User: A glutamate on a helix lies amid the hydrophobic side chains of this site, which belongs to an ArnR1-like winged helix-turn-helix domain-containing protein from a bacteriophage. How does this antibody Fv meet it?

Target: MNTIDRKFQIKLLKEMLKVYPHEYVNYPTSSTPISRELLSNLEDLVSRGFIEIRTHEGDEGRIDAIMTNITEEGRKFLATLSD

Starting Fv: VH: EVQLQQSGPELVKPGASVKISCKTSGYTFTKYTMYWVKQSLGKSLEWIGGNFPLLGTTTYKQFFKGKATLTVDKSSSTAYMELRSLTSEDSAVYYCARYGTAPYVGIDFWGQGTSVTVSS VL: DIVMTQSQKFMSTSVGDRVSVTCKSSQNIENYLAWYQQKPGQSPKALIYSATNRYSGVPDHFTGSGSGTDFTLTISNVQSADLAEYFCQQSDDYPLTFGGGTKLEIK

The predicted pose of the binder on its target:
């Protein structure tokens, strides 16, 4: 099991909220590659219903962009954290 | 219209391996996590792990990491579970089970089950 | 691992009764709880997600309630078709875990 990091997830959700209702786009770069840590945390967020997700595949089926959108449940979750 | 069609029953000897298929139809295969669940006689349901084909990720319950191998074939919309080094403890019905997406989060469809019997 | 406990393994009832199947988690799982029905010889069928919400096509005499650690599936006006085993399952943390099941028998 790859590590689930709640602080990282909250950071991701906050970034998605900044562009809501538009999709947030993750592009791999040499300095910010799509990591297993990112994928594991995105999967957990999907499983909780906090985000919707789709991908764009480039050559040979490699993921070259991940698009996410925070859901109502994800926004409610973030609201519980504003202390 | 969502269907999860599993391969047929297996009767095998101890030490063998078996590969169970779960062919899906009626939905976009890559958008949903596929879980595998074990149901032994006299025991409850036990989560084995799963694949999220969209992201190419795989998760396992720790106990099953050497016992089970979970794979997917996106071109045929099929999930697979291979069980190795079978013992009588592996005799069970195995299910593939689709995990829903927002807002309907939870296992929403189950395969019909594949009976695996390990006879000594 | 989060332990899910269904303290009643068997429950007997009569058609028309109201029964409650309980499920308790070993830690707070908020509302990350589902209920499944498994009729004899069949695969499980989804009933409830997020502790209280019925899946489409699930009869409204099934009601999920509770949050945190104590959860209940209530079956009102029990029918012969409700003869089944009922399982709760948490999805708050890995590994996902199921309750031991409650077999509902009809006298």
């Amino acid at each position: 099991m790859n590590t689930i990091d709640r602080k990282f997830q909250i950071k991701l959700l906050k970034e998605m909220l900044k562009v809501y209702p538009h999709e947030y786009v993750n592009y791999p770069t040499s300095s910010t590659p799509i990591s297993r840590e990112l994928l594991s945390n995105l999967e957990d967020l999907v499983s909780r219903g906090f985000i919707e997700i789709r991908t764009h595949e480039g050559d040979e089926g490699r993921i070259d962009a991940i698009m996410t959108n925070i859901t109502e449940e994800g926004r409610k979750f973030l609201a519980t954290l504003s202390d | 219209e969502v269907q999860l069609q599993q391969s047929g029953p297996e009767l095998v000897k101890p030490g063998a391996s078996v590969k169970i298929s779960c062919k899906t139809s009626g939905y976009t295969f890559t958008k949903y996590t596929m879980y595998w669940v074990k149901q032994s006689l006299g025991k409850s349901l036990e989560w084995i792990g799963g694949n999220f084909p969209l992201l190419g990720t795989t998760t396992y319950k720790q106990f099953f990491k050497g016992k089970a191998t979970l794979t997917v074939d996106k071109s045929s919309s099929t999930a697979y579970m291979e069980l190795r080094s079978l013992t009588s403890e592996d005799s069970a019905v195995y299910y593939c089970a689709r995990y829903g997406t927002a807002p309907y989060v939870g296992i929403d469809f189950w395969g019909q089950g594949t009976s695996v019997t390990v006879s000594s | 691992d989060i332990v899910m406990t269904q303290s009643q393994k068997f429950m007997s009832t009569s058609v028309g009764d109201r029964v409650s199947v309980t499920c308790k988690s070993s830690q707070n799982i908020e509302n990350y709880l589902a209920w499944y029905q498994q009729k004899p010889g069949q695969s499980p069928k989804a009933l409830i997600y997020s502790a209280t919400n019925r899946y489409s096509g699930v009869p409204d005499h099934f009601t999920g309630s509770g949050s945190g650690t104590d959860f209940t599936l209530t079956i009102s006006n029990v029918q012969s078709a409700d003869l089944a085993e009922y399982f709760c399952q948490q999805s708050d943390d890995y590994p996902l875990t199921f309750g031991g099941g409650t077999k509902l028998e009809i006298k």

Reply: The structures and outcomes here are computed, so real binding may differ. H: and L: mark the heavy and light chains, each numbered sequentially, and unprefixed residues are the target's.

The glutamate is Glu43. CDR-H2 covers it along with Leu39, Ile53 and Thr55. CDR-H3 meets Ser47 and Gly49, while the light chain holds Arg48.

User: What does L:Tyr94Ala do in CDR-L3?

Reply: It is predicted to be harmless, though no help. The tyrosine rests against Met1, whereas alanine makes no lasting contact, suggesting that touching the target's N-terminus is worth little. The starting design remains the running best.

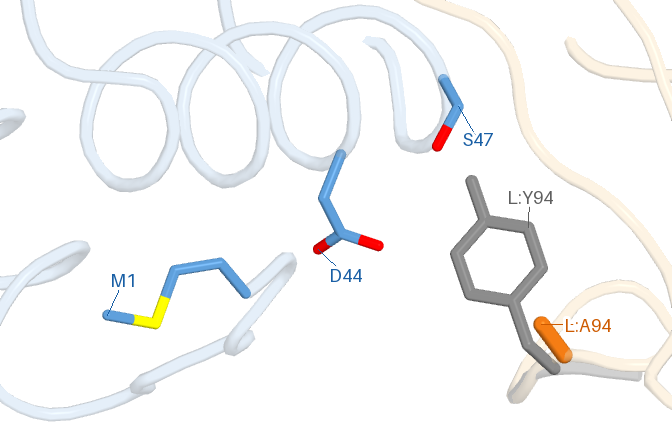
L:Tyr94Ala near Met1, Asp44 and Ser47, with the old side chain gray, the new one orange and target residues blue. Dashes in these pictures mark polar contacts in a single prediction; the description keeps to bonds found in a majority of the models.

User: What about H:Thr33Phe with L:Leu96Phe?

Reply: This mutant is a better predicted binder and becomes the running best. In CDR-H1, threonine only grazes Glu43, but phenylalanine lies against Glu43, Val46 and Ser47. Neither residue at L:96 steadily touches the target, while L:Tyr94 gains a hydrogen bond to Glu43. Fuller coverage of the helix is a plausible cause, although an indirect contribution from L:Phe96 is possible.

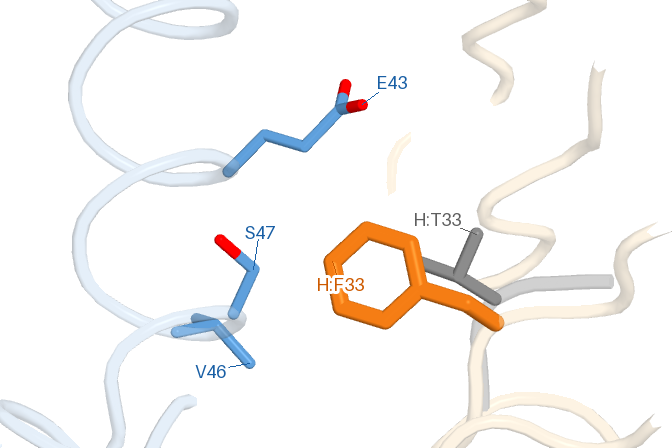
H:Thr33Phe beside Glu43, Val46 and Ser47.

User: How do H:Leu55Phe and H:Ala102Gln fare?

Reply: Predicted affinity is lower, so both are dropped. In CDR-H2, phenylalanine keeps the leucine's contacts with Leu39, Glu43 and Ile53 and adds Leu42 and Thr55. In CDR-H3, glutamine replaces alanine's packing against Gly49 with a hydrogen bond to its backbone. However, H:Phe52 loses Val46, and L:Tyr94 loses its bond to Glu43. The larger side chains may gain contacts at their neighbours' expense.

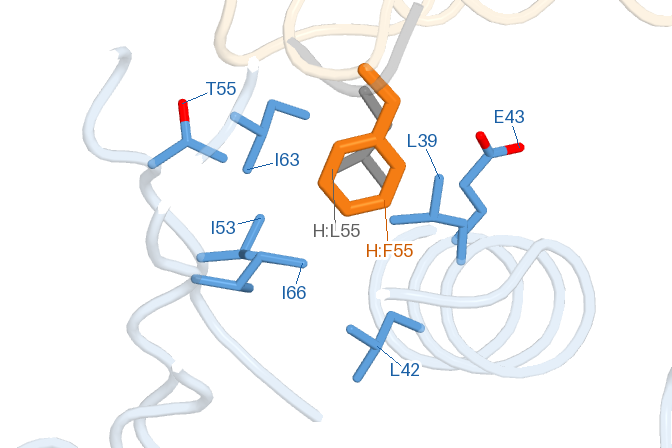
H:Leu55Phe among Leu39, Leu42, Glu43, Ile53, Thr55, Ile63 and Ile66.

User: And H:Thr101Pro with L:Asp92Leu?

Reply: They are predicted to destabilize the complex and are not kept. Proline in CDR-H3 only brushes Val46, which threonine packs against. Leucine in CDR-L3 preserves the backbone hydrogen bond to Arg48 but cannot form the aspartate's salt bridge. L:Asp93 picks up that pairing, so the cost may come from a poorer substitute bridge or from proline constraining its loop.

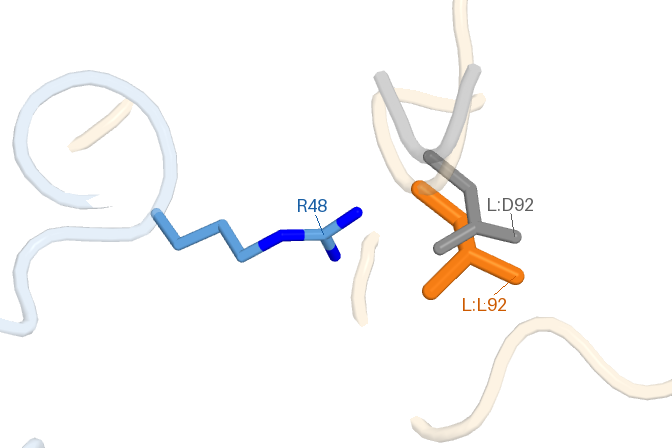
L:Asp92Leu next to Arg48.

User: What happens with H:Leu55Glu and L:Tyr32Arg?

Reply: The mutant is a far poorer predicted binder and is discarded. Its placement on the target is too uncertain to assign contacts. In the running best, H:Leu55 touches Leu39, Glu43 and Ile53, and L:Tyr32 in CDR-L1 lies against Arg48. Each mutation would bring like charges together, and the glutamate would also face hydrophobic side chains, so either could be responsible.

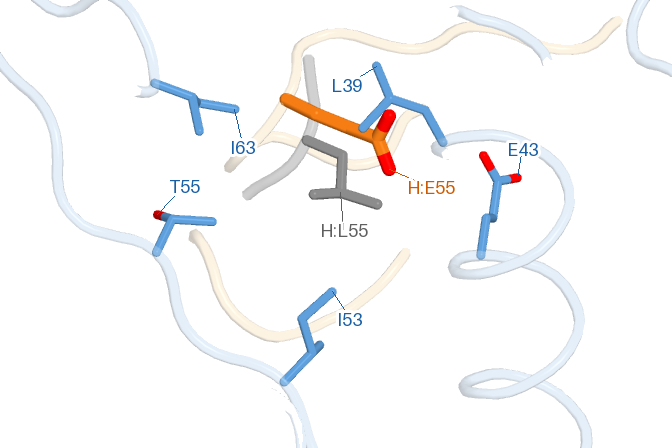
H:Leu55Glu overlaid on the earlier design's pose, with Leu39, Glu43, Ile53, Thr55 and Ile63.

User: What follows from H:Thr57Val plus L:Tyr94Phe?

Reply: They are predicted to impair binding severely, and the running best stands. No reliable binding arrangement emerges. H:Thr57 in CDR-H2 touches Leu39, and both it and L:Tyr94 hydrogen-bond to Glu43. The replacements have similar shapes but lack hydroxyls. Removing both partners together may leave the carboxylate poorly satisfied, though this does not show that either is needed individually.

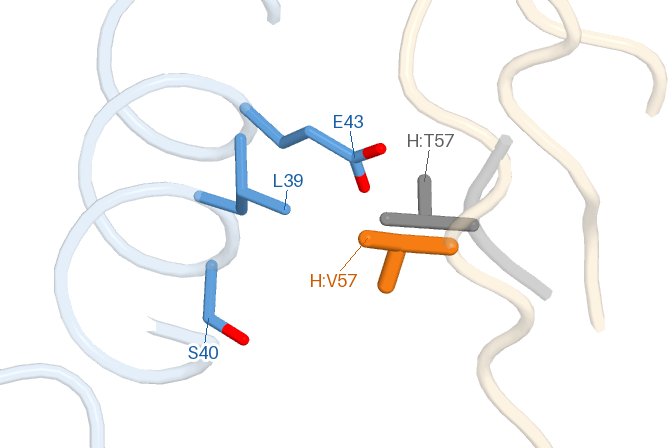
H:Thr57Val near Leu39, Ser40 and Glu43.

User: What is the effect of H:Val105Leu in CDR-H3?

Reply: It is predicted to be harmful, so valine stays. Valine lightly skims the stretch from Val46 to Gly49, while leucine presses on Arg48 and Gly49. The contacts alone do not explain the loss, but the longer side chain may crowd the end of the helix.

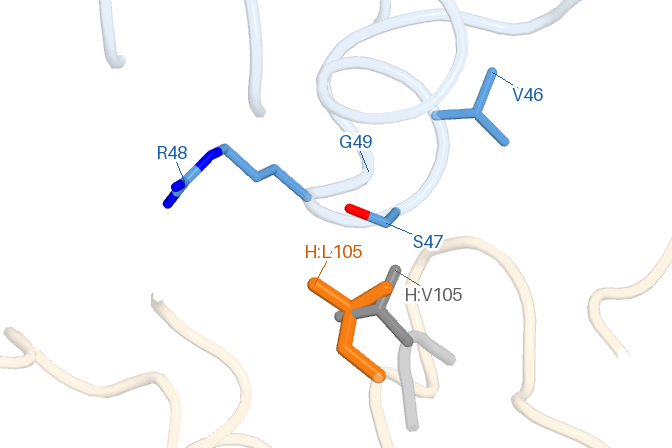
H:Val105Leu beside Val46, Ser47, Arg48 and Gly49.

User: How about L:Tyr94Trp?

Reply: Predicted affinity falls, and tyrosine is retained. Tryptophan gives up the hydrogen bond to Glu43 and makes only glancing contact with it and Ile4, although H:Thr57 now packs against Glu43. Alanine was tolerated before that bond appeared, so the cost may reflect the lost bond, awkward bulk or both.

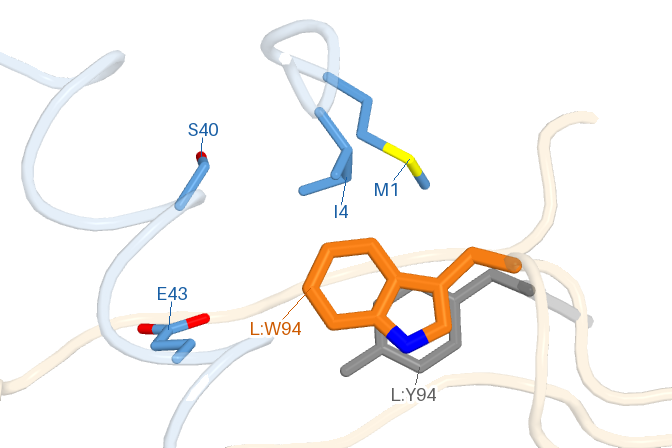
L:Tyr94Trp with Met1, Ile4, Ser40 and Glu43.

User: What do H:Tyr99Lys and L:Tyr94Asp do together?

Reply: They are predicted to destabilize the complex greatly, and neither carries forward. In CDR-H3, lysine reproduces the tyrosine's packing on Ser47 and the hydrogen bond to its backbone. Aspartate loses the bond to Glu43 and hardly reaches Asn2. Elsewhere, H:Ala102 leaves Gly49, H:Pro103 meets Glu73 and L:Tyr32 hydrogen-bonds to Arg48. Repulsion of the aspartate by Glu43 and Asp44 is plausible, as is a cost from losing the ring at H:99.

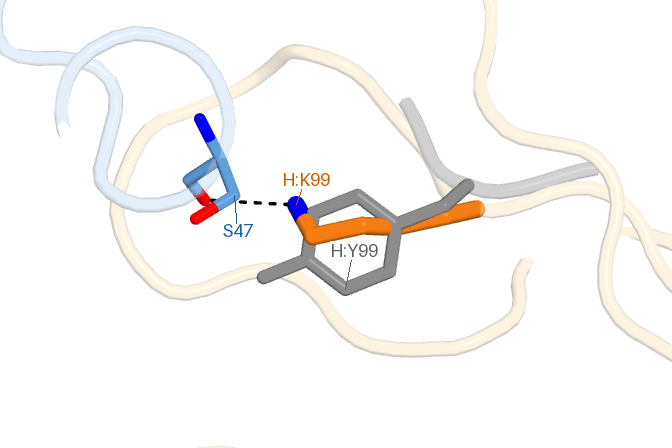
H:Tyr99Lys beside Ser47.

User: And H:Thr101Leu with L:Tyr32Leu?

Reply: Predicted affinity is about the same, leaving the running best in place. H:Leu101 loses the threonine's contact with Val46, while L:Leu32 packs on Arg48 as tyrosine does. This suggests that the Val46 contact is dispensable here and that L:32 need not be aromatic.

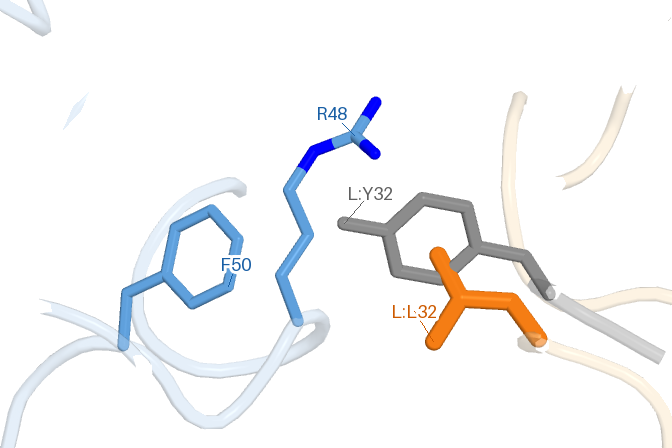
L:Tyr32Leu near Arg48 and Phe50.

User: What comes of H:Phe33Ser and H:Leu55Lys?

Reply: Predicted affinity drops sharply, so both are set aside. The mutant has no dependable position on the target. Serine would remove the ring covering Glu43, Val46 and Ser47, and lysine would put a charge where leucine meets Leu39 and Ile53. Nearby Glu43 apparently cannot compensate for this combined loss of hydrophobic packing.

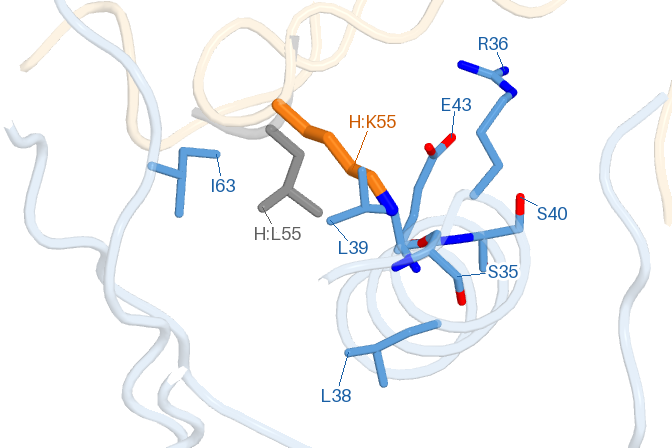
H:Leu55Lys superimposed on the earlier design's pose, near Arg36, Leu39, Ser40, Glu43 and Ile63.

User: What about H:Phe33Ile with L:Tyr94Arg?

Reply: The pair is predicted to improve binding, and this mutant becomes the running best. Isoleucine keeps the ring's contacts with Glu43, Val46 and Ser47. Arginine replaces the tyrosine's hydrogen bond with salt bridges to Glu43 and Asp44. The H:Thr58 backbone also bonds to Asn2, and L:Tyr32 reaches Phe50. A long, positive side chain suits this acidic patch, though its share cannot be separated from the isoleucine's.

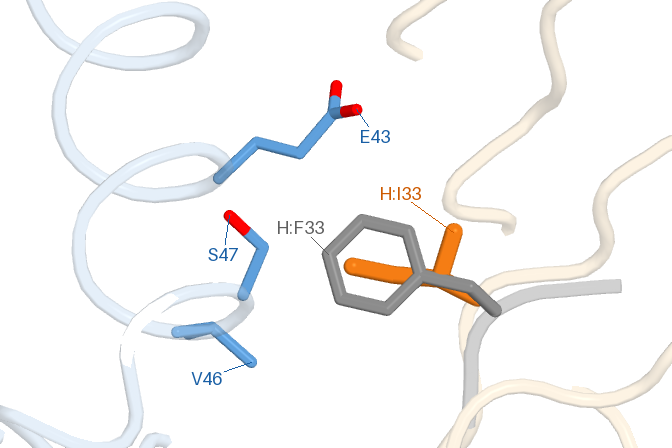
H:Phe33Ile against Glu43, Val46 and Ser47.

User: How does H:Thr57Leu fare?

Reply: It is predicted to be helpful and joins the running best. Leucine gives up the threonine's hydrogen bond to Glu43 but packs against Arg36, Leu39 and Glu43. The gain comes even though H:Ile33 loses Ser47 and the hydrogen bonds from H:Thr58 to Asn2 and H:Thr59 to Glu43 disappear. Broader packing along the helix probably outweighs these losses. Unlike the earlier valine, leucine has extra reach and an arginine nearby at L:94, which may make the hydroxyl easier to spare.

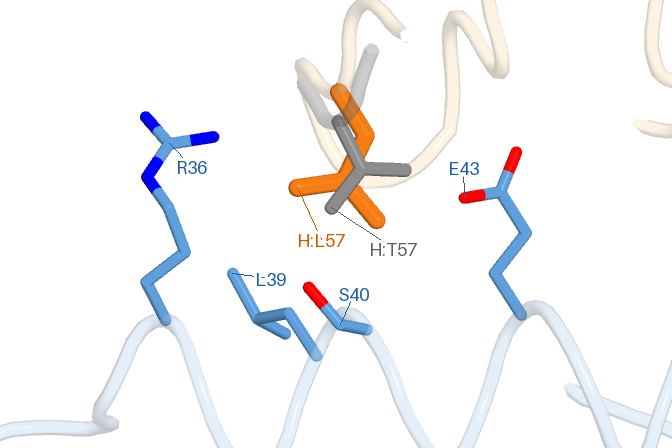
H:Thr57Leu alongside Arg36, Leu39, Ser40 and Glu43.

User: What do H:Leu57Phe and H:Tyr99Thr change?

Reply: The mutant is a much poorer predicted binder and is not adopted. Phenylalanine keeps Arg36 and Glu43 and adds Asn2 and Ser40, but leaves Leu39. Threonine loses the tyrosine's packing and hydrogen bond at Ser47. L:Arg94 regains a salt bridge to Glu43, which is absent in the running best. Uncovering Leu39, Ser47 or both could explain the decline.

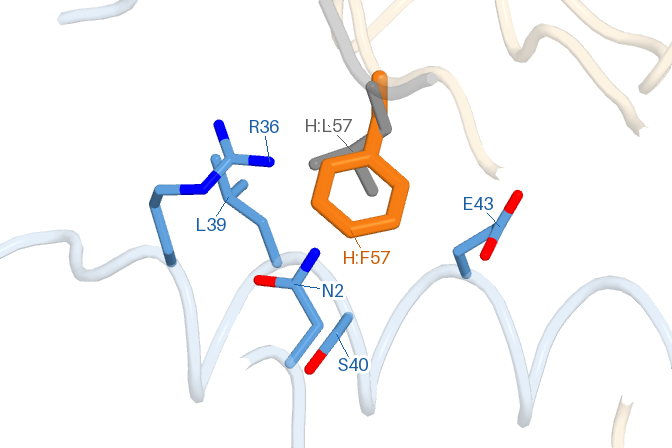
H:Leu57Phe among Asn2, Arg36, Leu39, Ser40 and Glu43.

User: And H:Leu54Gly with H:Tyr99Phe?

Reply: The pair is predicted to be roughly neutral, so the running best is unchanged. In CDR-H2, glycine trades leucine's packing on the strand at Ile53, Arg54 and Thr55 for a backbone hydrogen bond to Thr55. H:Phe99 still rests on Ser47 without a hydrogen bond, and H:Ala102 gains Thr71. Unless the two effects cancel, the ring at H:99 seems to matter more than its hydroxyl.

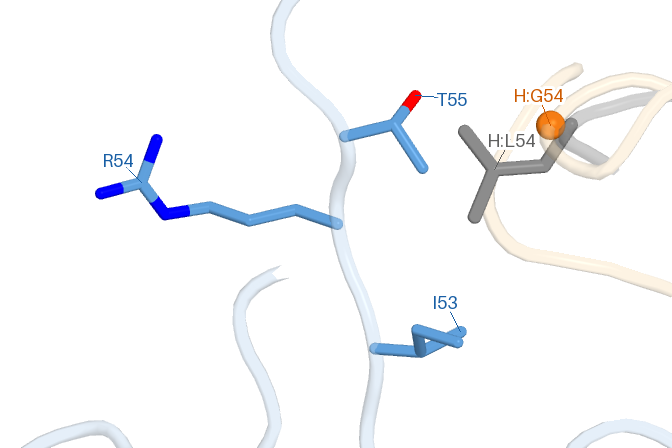
H:Leu54Gly beside Ile53, Arg54 and Thr55.

User: Which design is best overall, and what does this target want?

Reply: The best carries H:Thr33Ile, H:Thr57Leu, L:Tyr94Arg and L:Leu96Phe. It is a far better predicted binder than the start, with a confidently modelled interface.

Final Fv: VH: EVQLQQSGPELVKPGASVKISCKTSGYTFTKYIMYWVKQSLGKSLEWIGGNFPLLGLTTYKQFFKGKATLTVDKSSSTAYMELRSLTSEDSAVYYCARYGTAPYVGIDFWGQGTSVTVSS VL: DIVMTQSQKFMSTSVGDRVSVTCKSSQNIENYLAWYQQKPGQSPKALIYSATNRYSGVPDHFTGSGSGTDFTLTISNVQSADLAEYFCQQSDDRPFTFGGGTKLEIK

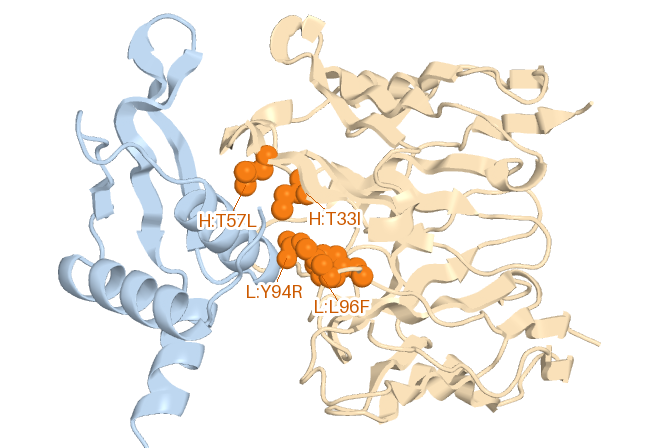
The whole final complex, with the target pale blue, the binder pale orange and side chains that differ from the start as orange spheres.

The predictions favor hydrophobic coverage of the helix and its neighbouring strand. That means isoleucine or phenylalanine at H:33 against Glu43, H:Phe52 over Glu43, Val46 and Ile53, leucine at H:55 on Leu39 and Ile53, and leucine at H:57 along Arg36, Leu39 and Glu43. An aromatic ring at H:99 suits Ser47.

Around this core, they favor complementary charges: L:Arg94 with Asp44, and L:Asp92 with Arg48, against which tyrosine or leucine at L:32 can pack. Framework residue H:Lys74 also pairs with Glu57, though it is never varied.

The predictions disfavor tryptophan at L:94 and leucine at H:105. With less certainty, since these mutations come in pairs, they argue against charge at H:55, phenylalanine at H:55 or H:57, an acid at L:94, losing the ring at H:99, and removing the hydroxyls at H:57 and L:94 together with nothing to replace them.